# Side-chain replacements in a minibinder against a bacterial ester cyclase

The target was a bacterial ester cyclase with this sequence: MENNIAKNKEVVRTLLVDAMPHGNFDFIKEVVSKDAITQRAGFANLFISQGDAIPPRGNFLEWVEKGWKPLSESLTNQTVEVYDLMGDGNKVLMRYHMTAIHKNTFAGVPATGKKVEWDEIASIEFGEDGKIKSLWFMCEELKLALELGLKVIK

The starting design was a 69-residue minibinder: MLVLYITKGRFYKVIKTEDSISVEEITKEENNELAKIPGTIPVLGIGDDPDNPPTKEEVAKKILKVLEN

In silico complex, binder last:
């Protein structure tokens, strides 16, 4: 299979900047393998609290349906600003800034109506069929937790 | 006072009065409903071992320490 770095970078940009924030689930299903695995590194407890169907590691399309859709109803008006977008071989890395409005209960915290913002990095790997086969995310979950007024203890 | 302690996929309802503290493990669904009550304090635990969940006494101690500050 021919590895097209420029095409893969555009797929990831479209996925993260447009399709996921705006709920274009047809595009998501088109570019992501049905067996694709997602992982979330770092402080994952906020996402677990929002939806137990969103494990730190699991099937990406299932997570989109059961976790990301409900999350997007709580953190609405999402925007994504790309800081870095790099590709090599079958991998694309993107560093980006998220903003949203805390409109509904998220991670056990009732809506504040506040704008929240945090940075993320994604490392996304394409398979031989040209579809995404794995995704790894890390986000500033502590920053988000503190903006929501959530107390954090060890 | 109602505190919700959330740790490693487990949820605890903590009720603190002037004279007592009680801890009950609850479901995610109950936690999310209780979170809607105004004045509920959500607390996220990041240091617990998922394979050795805290006892109710350990949760109470953690929450009492948080409430001191």
């Amino acid at each position: 299979m021919e590895n097209n770095i420029a095409k893969n970078k555009e797929v990831v940009r479209t996925l993260l900047v447009d399709a996921m924030p705006h709920g274009n689930f047809d595009f998501i299903k088109e570019v992501v393998s049905k067996d694709a695995i997602t992982q979330r590194a770092g402080f994952a407890n906020l996402f677990i609290s929002q939806g137990d169907a969103i494990p730190p590691r699991g099937n990406f399309l299932e997570w989109v349906e059961k976790g990301w859709k409900p999350l997007s109803e709580s953190l609405t008006n999402q925007t994504v600003e790309v800081y870095d977008l790099m590709g090599d071989g079958n991998k694309v890395l993107m560093r980006y800034h998220m903003t949203a409005i805390h409109k509904n209960t998220f991670a056990g915290v009732p809506a504040t109506g506040k704008k929240v913002e945090w940075d993320e990095i994604a490392s996304i790997e394409f398979g031989e069929d040209g579809k995404i086969k794995s995704l790894w995310f890390m986000c500033e979950e502590l920053k988000l937790a503190l903006e929501l007024g959530l107390k954090v203890i060890k | 006072m109602l505190v919700l302690y959330i740790t490693k996929g487990r949820f605890y309802k903590v009720i603190k009065t002037e004279d007592s503290i009680s801890v009950e493990e609850i479901t995610k669904e109950e936690n999310n409903e209780l979170a809607k009550i105004p004045g509920t304090i959500p607390v996220l635990g990041i240091g617990d071992d998922p394979d050795n969940p805290p006892t109710k006494e350990e949760v109470a101690k953690k929450i009492l320490k948080v409430l001191e500050n």

The site comprised target strand K151 to I153, helical residues including N45, L46, S49 and A145, and loop residues such as V109, P110 and L150. The binder's fourth strand lay alongside the target strand, with backbone hydrogen bonds from P42 to K151, L44 to K151 and I153, and I46 to I153. Binder residues Y5, V43, K62 and V66 surrounded target I153.

All structures and outcomes here were computed by structure prediction, and none was measured in an experiment.

## 1. Positions 32 and 46

Replacing N with S at position 32 and I with V at position 46 was predicted to be harmless, and the starting design remained the best so far. The helical serine only grazed target T105. The shorter valine lost target F43 but kept its contact with V152 and its backbone bond to I153.

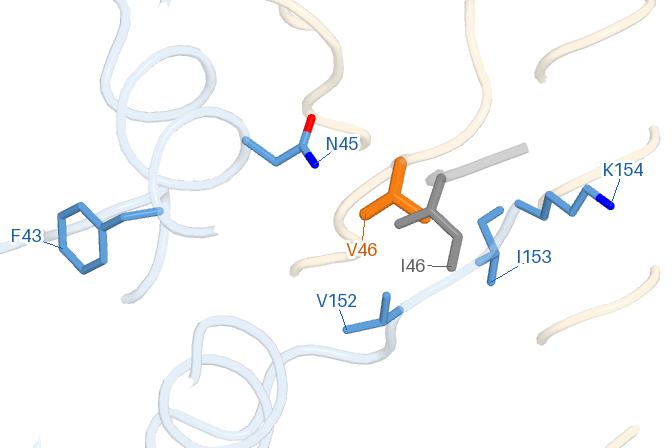
I to V at binder position 46 near target F43, V152 and I153, with the old side chain gray, the new one orange and target residues blue. The close-ups each come from a single predicted structure, whose polar contacts are dashed; the discussion ignores those that don't recur across predictions.

## 2. Positions 9 and 44

G to Y at position 9, together with L to Y at position 44, gave a large predicted loss. The binder's loop glycine had brushed target I48, and its leucine had rested against L150 and V152. The variant could not be placed reliably, leaving it unclear which tyrosine was responsible.

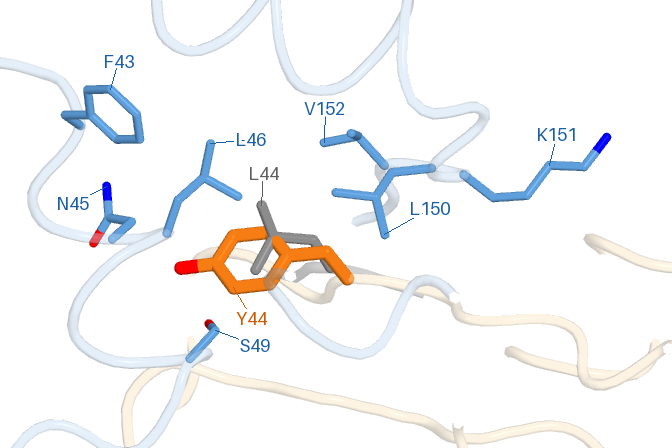
L to Y at position 44, with target L46, L150 and V152.

## 3. Positions 44 and 45

With L to E at position 44 and G to T at position 45, the design ranked far lower. No dependable complex emerged. A carboxylate plausibly suited the nonpolar surface of target L150 and V152 poorly, though threonine also added bulk where glycine had lightly touched target N45 and I153.

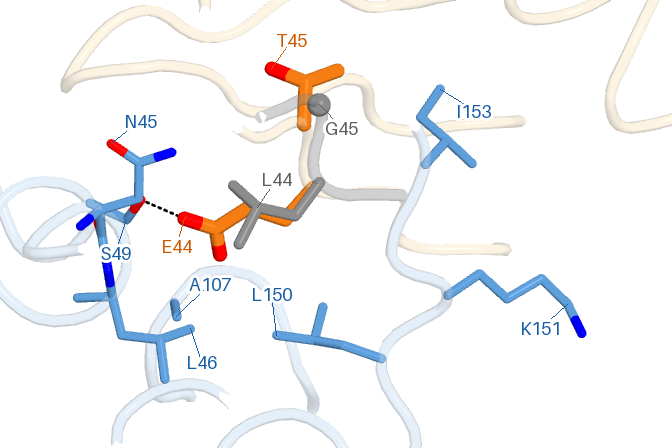
L to E at position 44 and G to T at position 45, with target N45, L150 and I153.

## 4. Positions 46 and 62

The modelled interaction became much weaker after I to N at position 46 and K to F at position 62. Isoleucine had contacted target F43 and V152, while lysine had lain against I153 and hydrogen-bonded to the K154 backbone. Asparagine is polar and phenylalanine cannot donate that bond, but the uncertain structure implicated neither specifically.

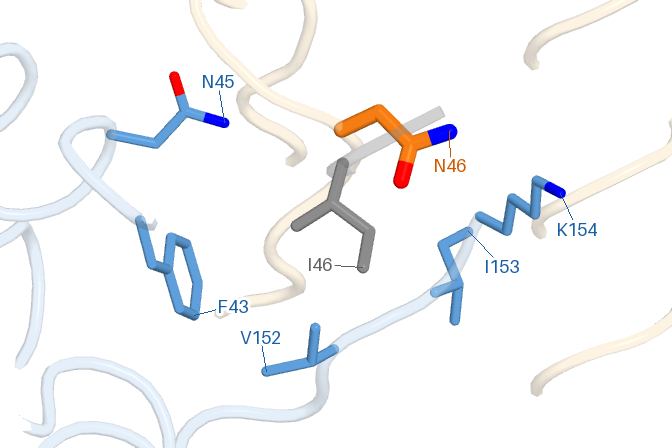
I to N at position 46, overlaid on the earlier design's pose, with target F43, V152 and I153.

## 5. Position 43

V to D at position 43 had a strongly negative predicted effect. The binder's valine had sat against target K151 and I153, and without it the placement became unreliable. Aspartate probably offered too little nonpolar surface and supported the strand poorly, even with a lysine nearby.

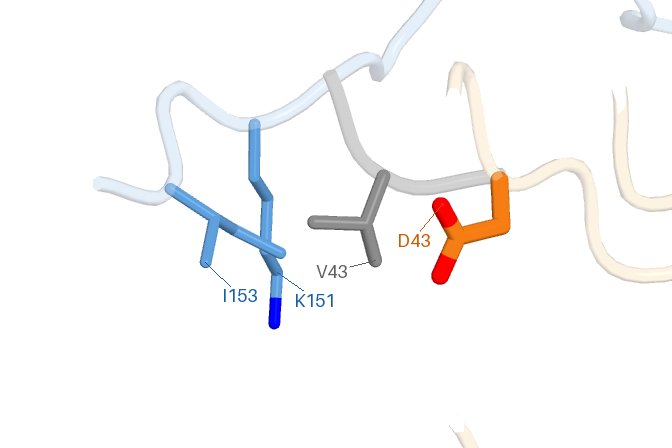
V to D at position 43, with target K151 and I153.

## 6. Positions 43 and 62

Combining V to E at position 43 with K to Y at position 62 ranked far below the best design so far. Both original residues had contacted target I153, and the variant had no trustworthy arrangement. This agreed with position 43 disfavoring acids, although the tyrosine could also explain it.

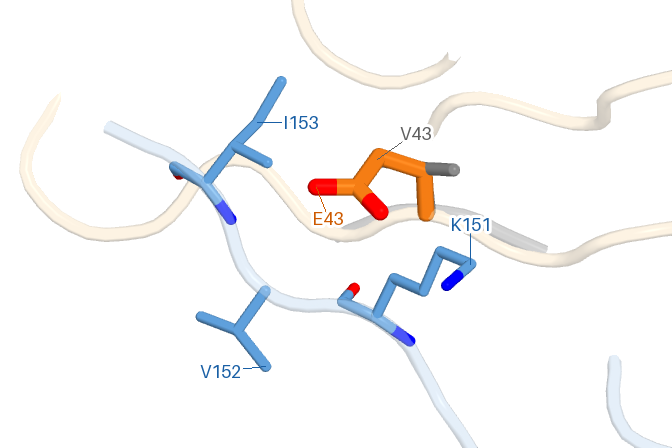
V to E at position 43, overlaid on the earlier design's pose, with target K151 and I153.

## 7. Positions 35 and 44

A to P at position 35 and L to I at position 44 were together predicted to be harmful. Alanine had skimmed target G108 and P110, and leucine had met L150 and V152. Proline may have disturbed the binder's first helix, or isoleucine may have fitted less well; the structure was too uncertain to tell.

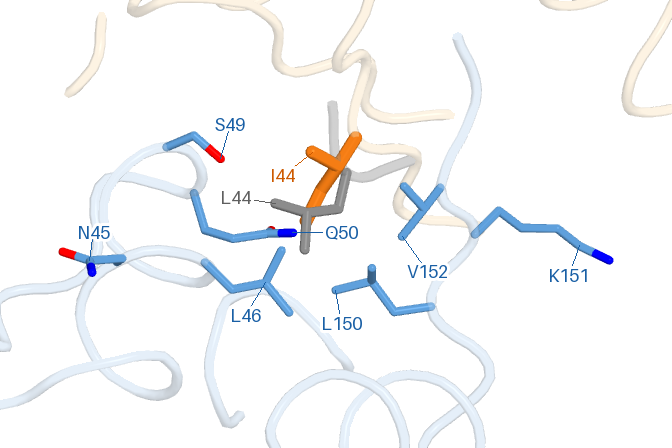
L to I at position 44, with target L46, L150 and V152.

## 8. Position 46

I to V at position 46, now alone, left the ranking essentially unchanged and was not carried forward. This time valine retained target F43 as well as V152 and the backbone bond to I153. Isoleucine's extra carbon appeared dispensable.

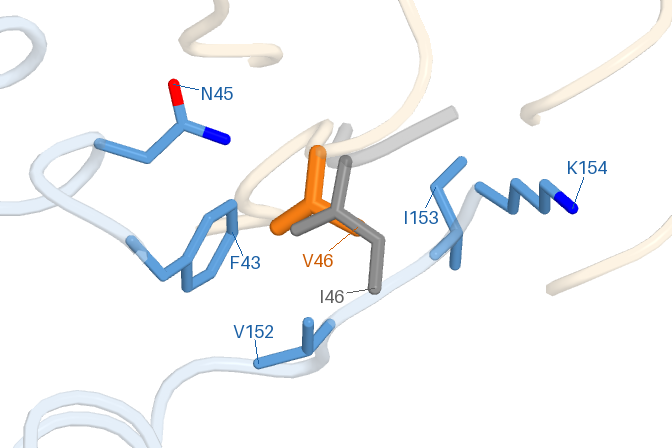
I to V at position 46, with target F43, V152 and I153.

## 9. Positions 44 and 45

A large predicted loss followed L to D at position 44 with G to T at position 45. As in trial 3, an acid replaced the leucine facing target L150 and V152, and no credible complex formed. Both trials included the threonine, so neither isolated the effect of charge.

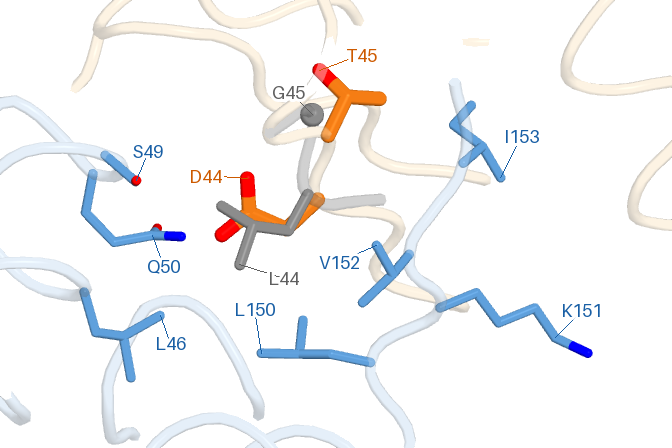
L to D at position 44 and G to T at position 45, with target L150, V152 and I153.

## 10. Positions 5 and 45

The design with Y to W at position 5 and G to Y at position 45 ranked lower. Both binder positions had bordered target I153, the glycine only loosely. Larger rings may have crowded that area, but the variant's position on the target was unresolved.

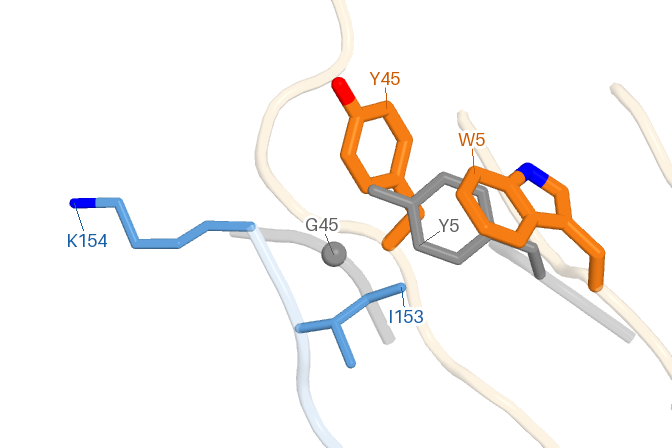
Y to W at position 5 and G to Y at position 45, with target I153 and K154.

## 11. Position 42

P to L at position 42 gave a predicted gain and became the best design so far. Leucine kept target V109 and the backbone bond to K151 but lost L150, while binder K36 gained contact with target P110. Unlike proline, leucine has a backbone NH and readily adopts strand geometry, which may explain the gain better than its side-chain contacts did.

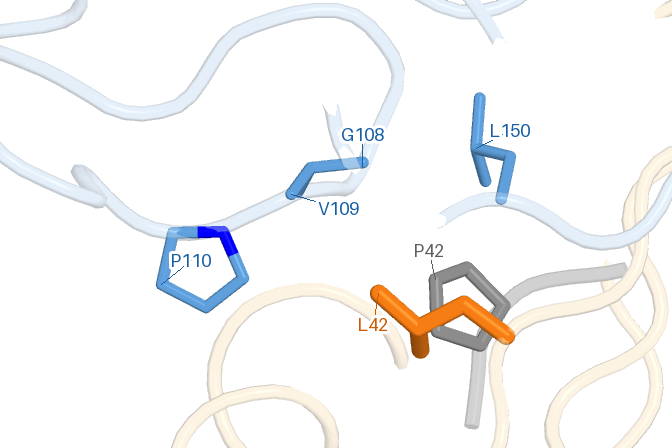
P to L at position 42, with target V109, P110 and L150.

## 12. Positions 28 and 44

On the L42 design, K to R at position 28 plus L to D at position 44 made the modelled interaction far weaker. Lysine had touched target G51 and hydrogen-bonded to the Q50 backbone; leucine had contacted V152. The new complex was unreliable. Since arginine preserves the charge, aspartate was the likelier cause, though it was not tested alone.

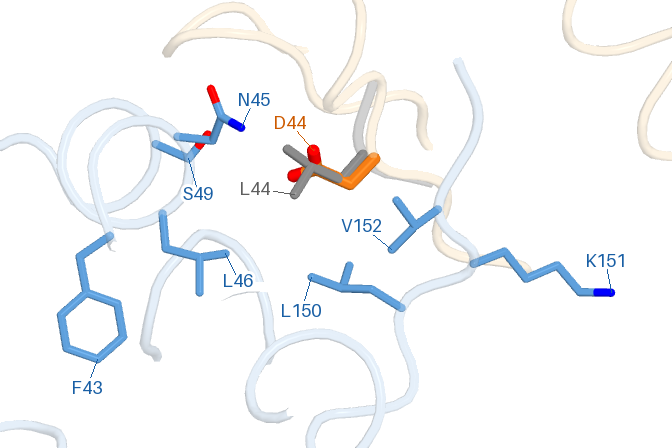
L to D at position 44, with target L46, L150 and V152.

## 13. Position 62

K to Y at position 62 was predicted to be very harmful, even by itself. Lysine's flexible chain had lain along target I153 while its amine reached the K154 backbone. A rigid ring probably could not do both, and the variant had no well-defined placement. This replacement might also have contributed in trial 6.

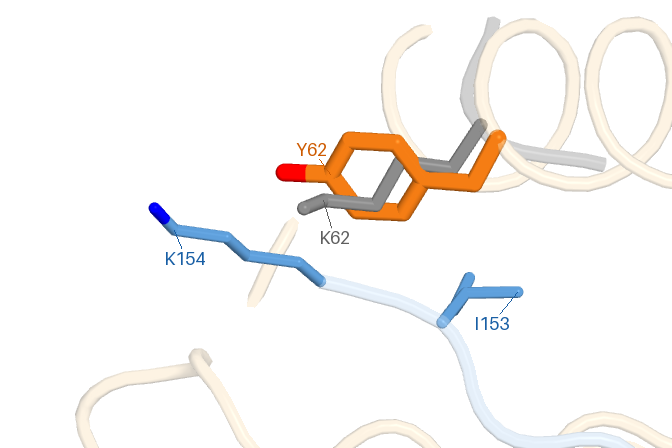
K to Y at position 62, with target I153 and K154.

## 14. Positions 30 and 44

E to Q at position 30 and L to W at position 44 had a positive predicted effect, and both were carried forward. Neither residue at position 30 made steady target contact. Where leucine had reached only V152 with its side chain, tryptophan met target N45, L46, S49, A145, L150 and V152, preserving both backbone bonds.

Binder G9 also gained backbone bonds to target I48 and S49, and binder F11 met Q50, while binder K8 lost its hydrogen bond to N45. The broad indole ring, spanning the target's helices and strand, was the likely contributor, though it was not isolated.

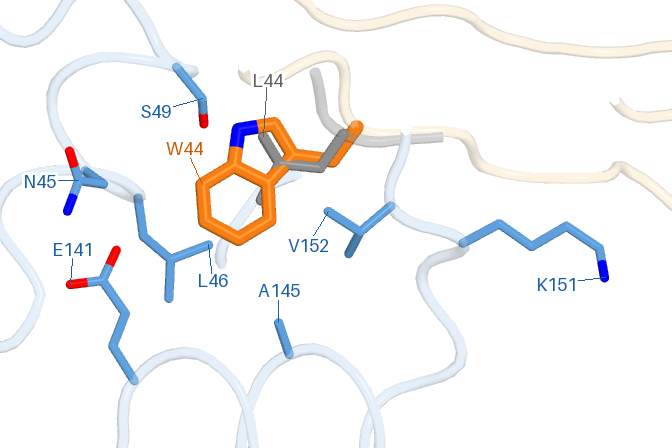
L to W at position 44, with target N45, L46, S49, A145 and V152.

## 15. Positions 36 and 44

K to M at position 36 with W to I at position 44 ranked below the best design so far. Methionine preserved lysine's contact with target P110. Isoleucine kept the strand pairing but no longer reached target N45 or A145, suggesting that it filled the space less completely.

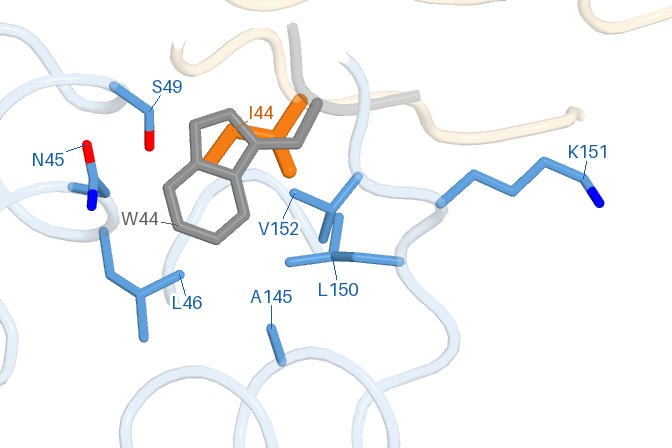
W to I at position 44, with target N45, L46, A145 and V152.

## 16. Positions 6 and 36

The modelled interaction grew stronger with I to M at position 6 and K to M at position 36, making this the best design so far. The longer, flexible M6 extended its contacts from target S49 to Q50 and A107. M36 stayed against target P110, and binder W44 gained a hydrogen bond to S49. The new contacts pointed toward M6, but either methionine could have helped.

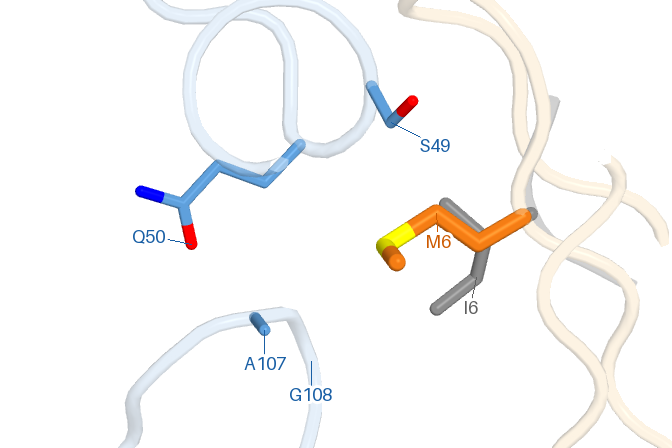
I to M at position 6, with target S49, Q50 and A107.

## 17. Position 5

Y to Q at position 5 produced a large predicted loss. Tyrosine had pressed against target I153, whereas glutamine scarcely reached it, and binder W44 lost contact with target V152. The ring apparently both covered I153 and helped seat the neighboring strand.

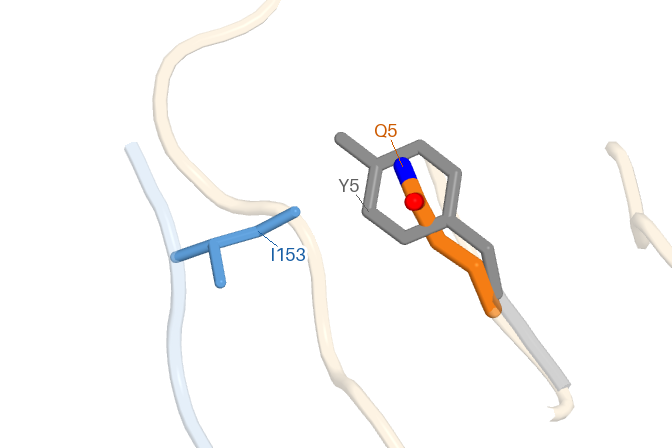
Y to Q at position 5, with target I153.

## 18. Positions 32 and 46

N to D at position 32 together with I to L at position 46 had a negative predicted effect. Asparagine had grazed target T105 and G108, while aspartate settled against T105. Leucine kept target V152 and the backbone bond to I153 but lost K154. Either the added charge or the altered branching could have been responsible.

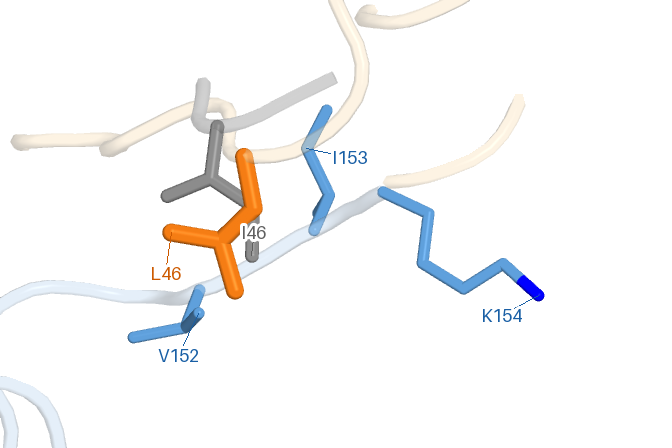
I to L at position 46, with target V152, I153 and K154.

## The final design and what the target favored

The best design came from trial 16 and ranked far above the start, with a confidently predicted interface. It carried M6, Q30, M36, L42 and W44: MLVLYMTKGRFYKVIKTEDSISVEEITKEQNNELAMIPGTILVWGIGDDPDNPPTKEEVAKKILKVLEN

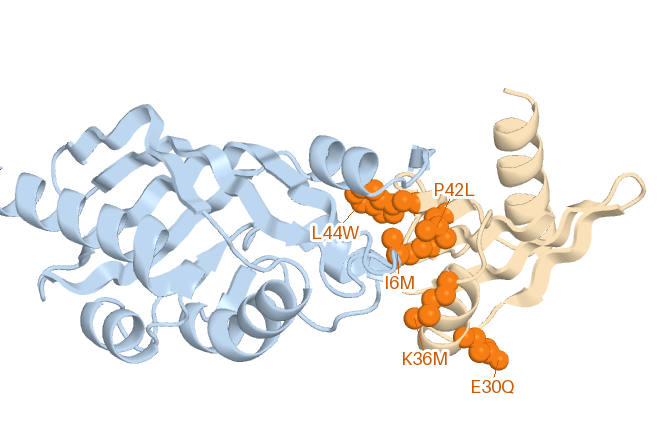
The final complex, with the target pale blue, the binder pale orange and side chains that differ from the start as orange spheres.

The predictions favored a binder strand paired with target K151 to I153 and supported by nonpolar side chains. That meant leucine over proline at binder position 42, valine at 43, and tryptophan at 44 to span target L46, A145, L150 and V152. Position 46 accepted either beta-branched residue, isoleucine or valine.

Around target I153, the predictions favored tyrosine at binder position 5 and lysine at 62, which also bonded to the K154 backbone. Methionines at 6 and 36, favored as a pair, covered target S49, Q50, A107 and P110.

The clearest replacements to avoid were aspartate at 43, glutamine at 5 and tyrosine at 62, each predicted to be very harmful alone. Acids at 44 and replacements of G9 or G45 were also disfavored, although they were only tried alongside other changes.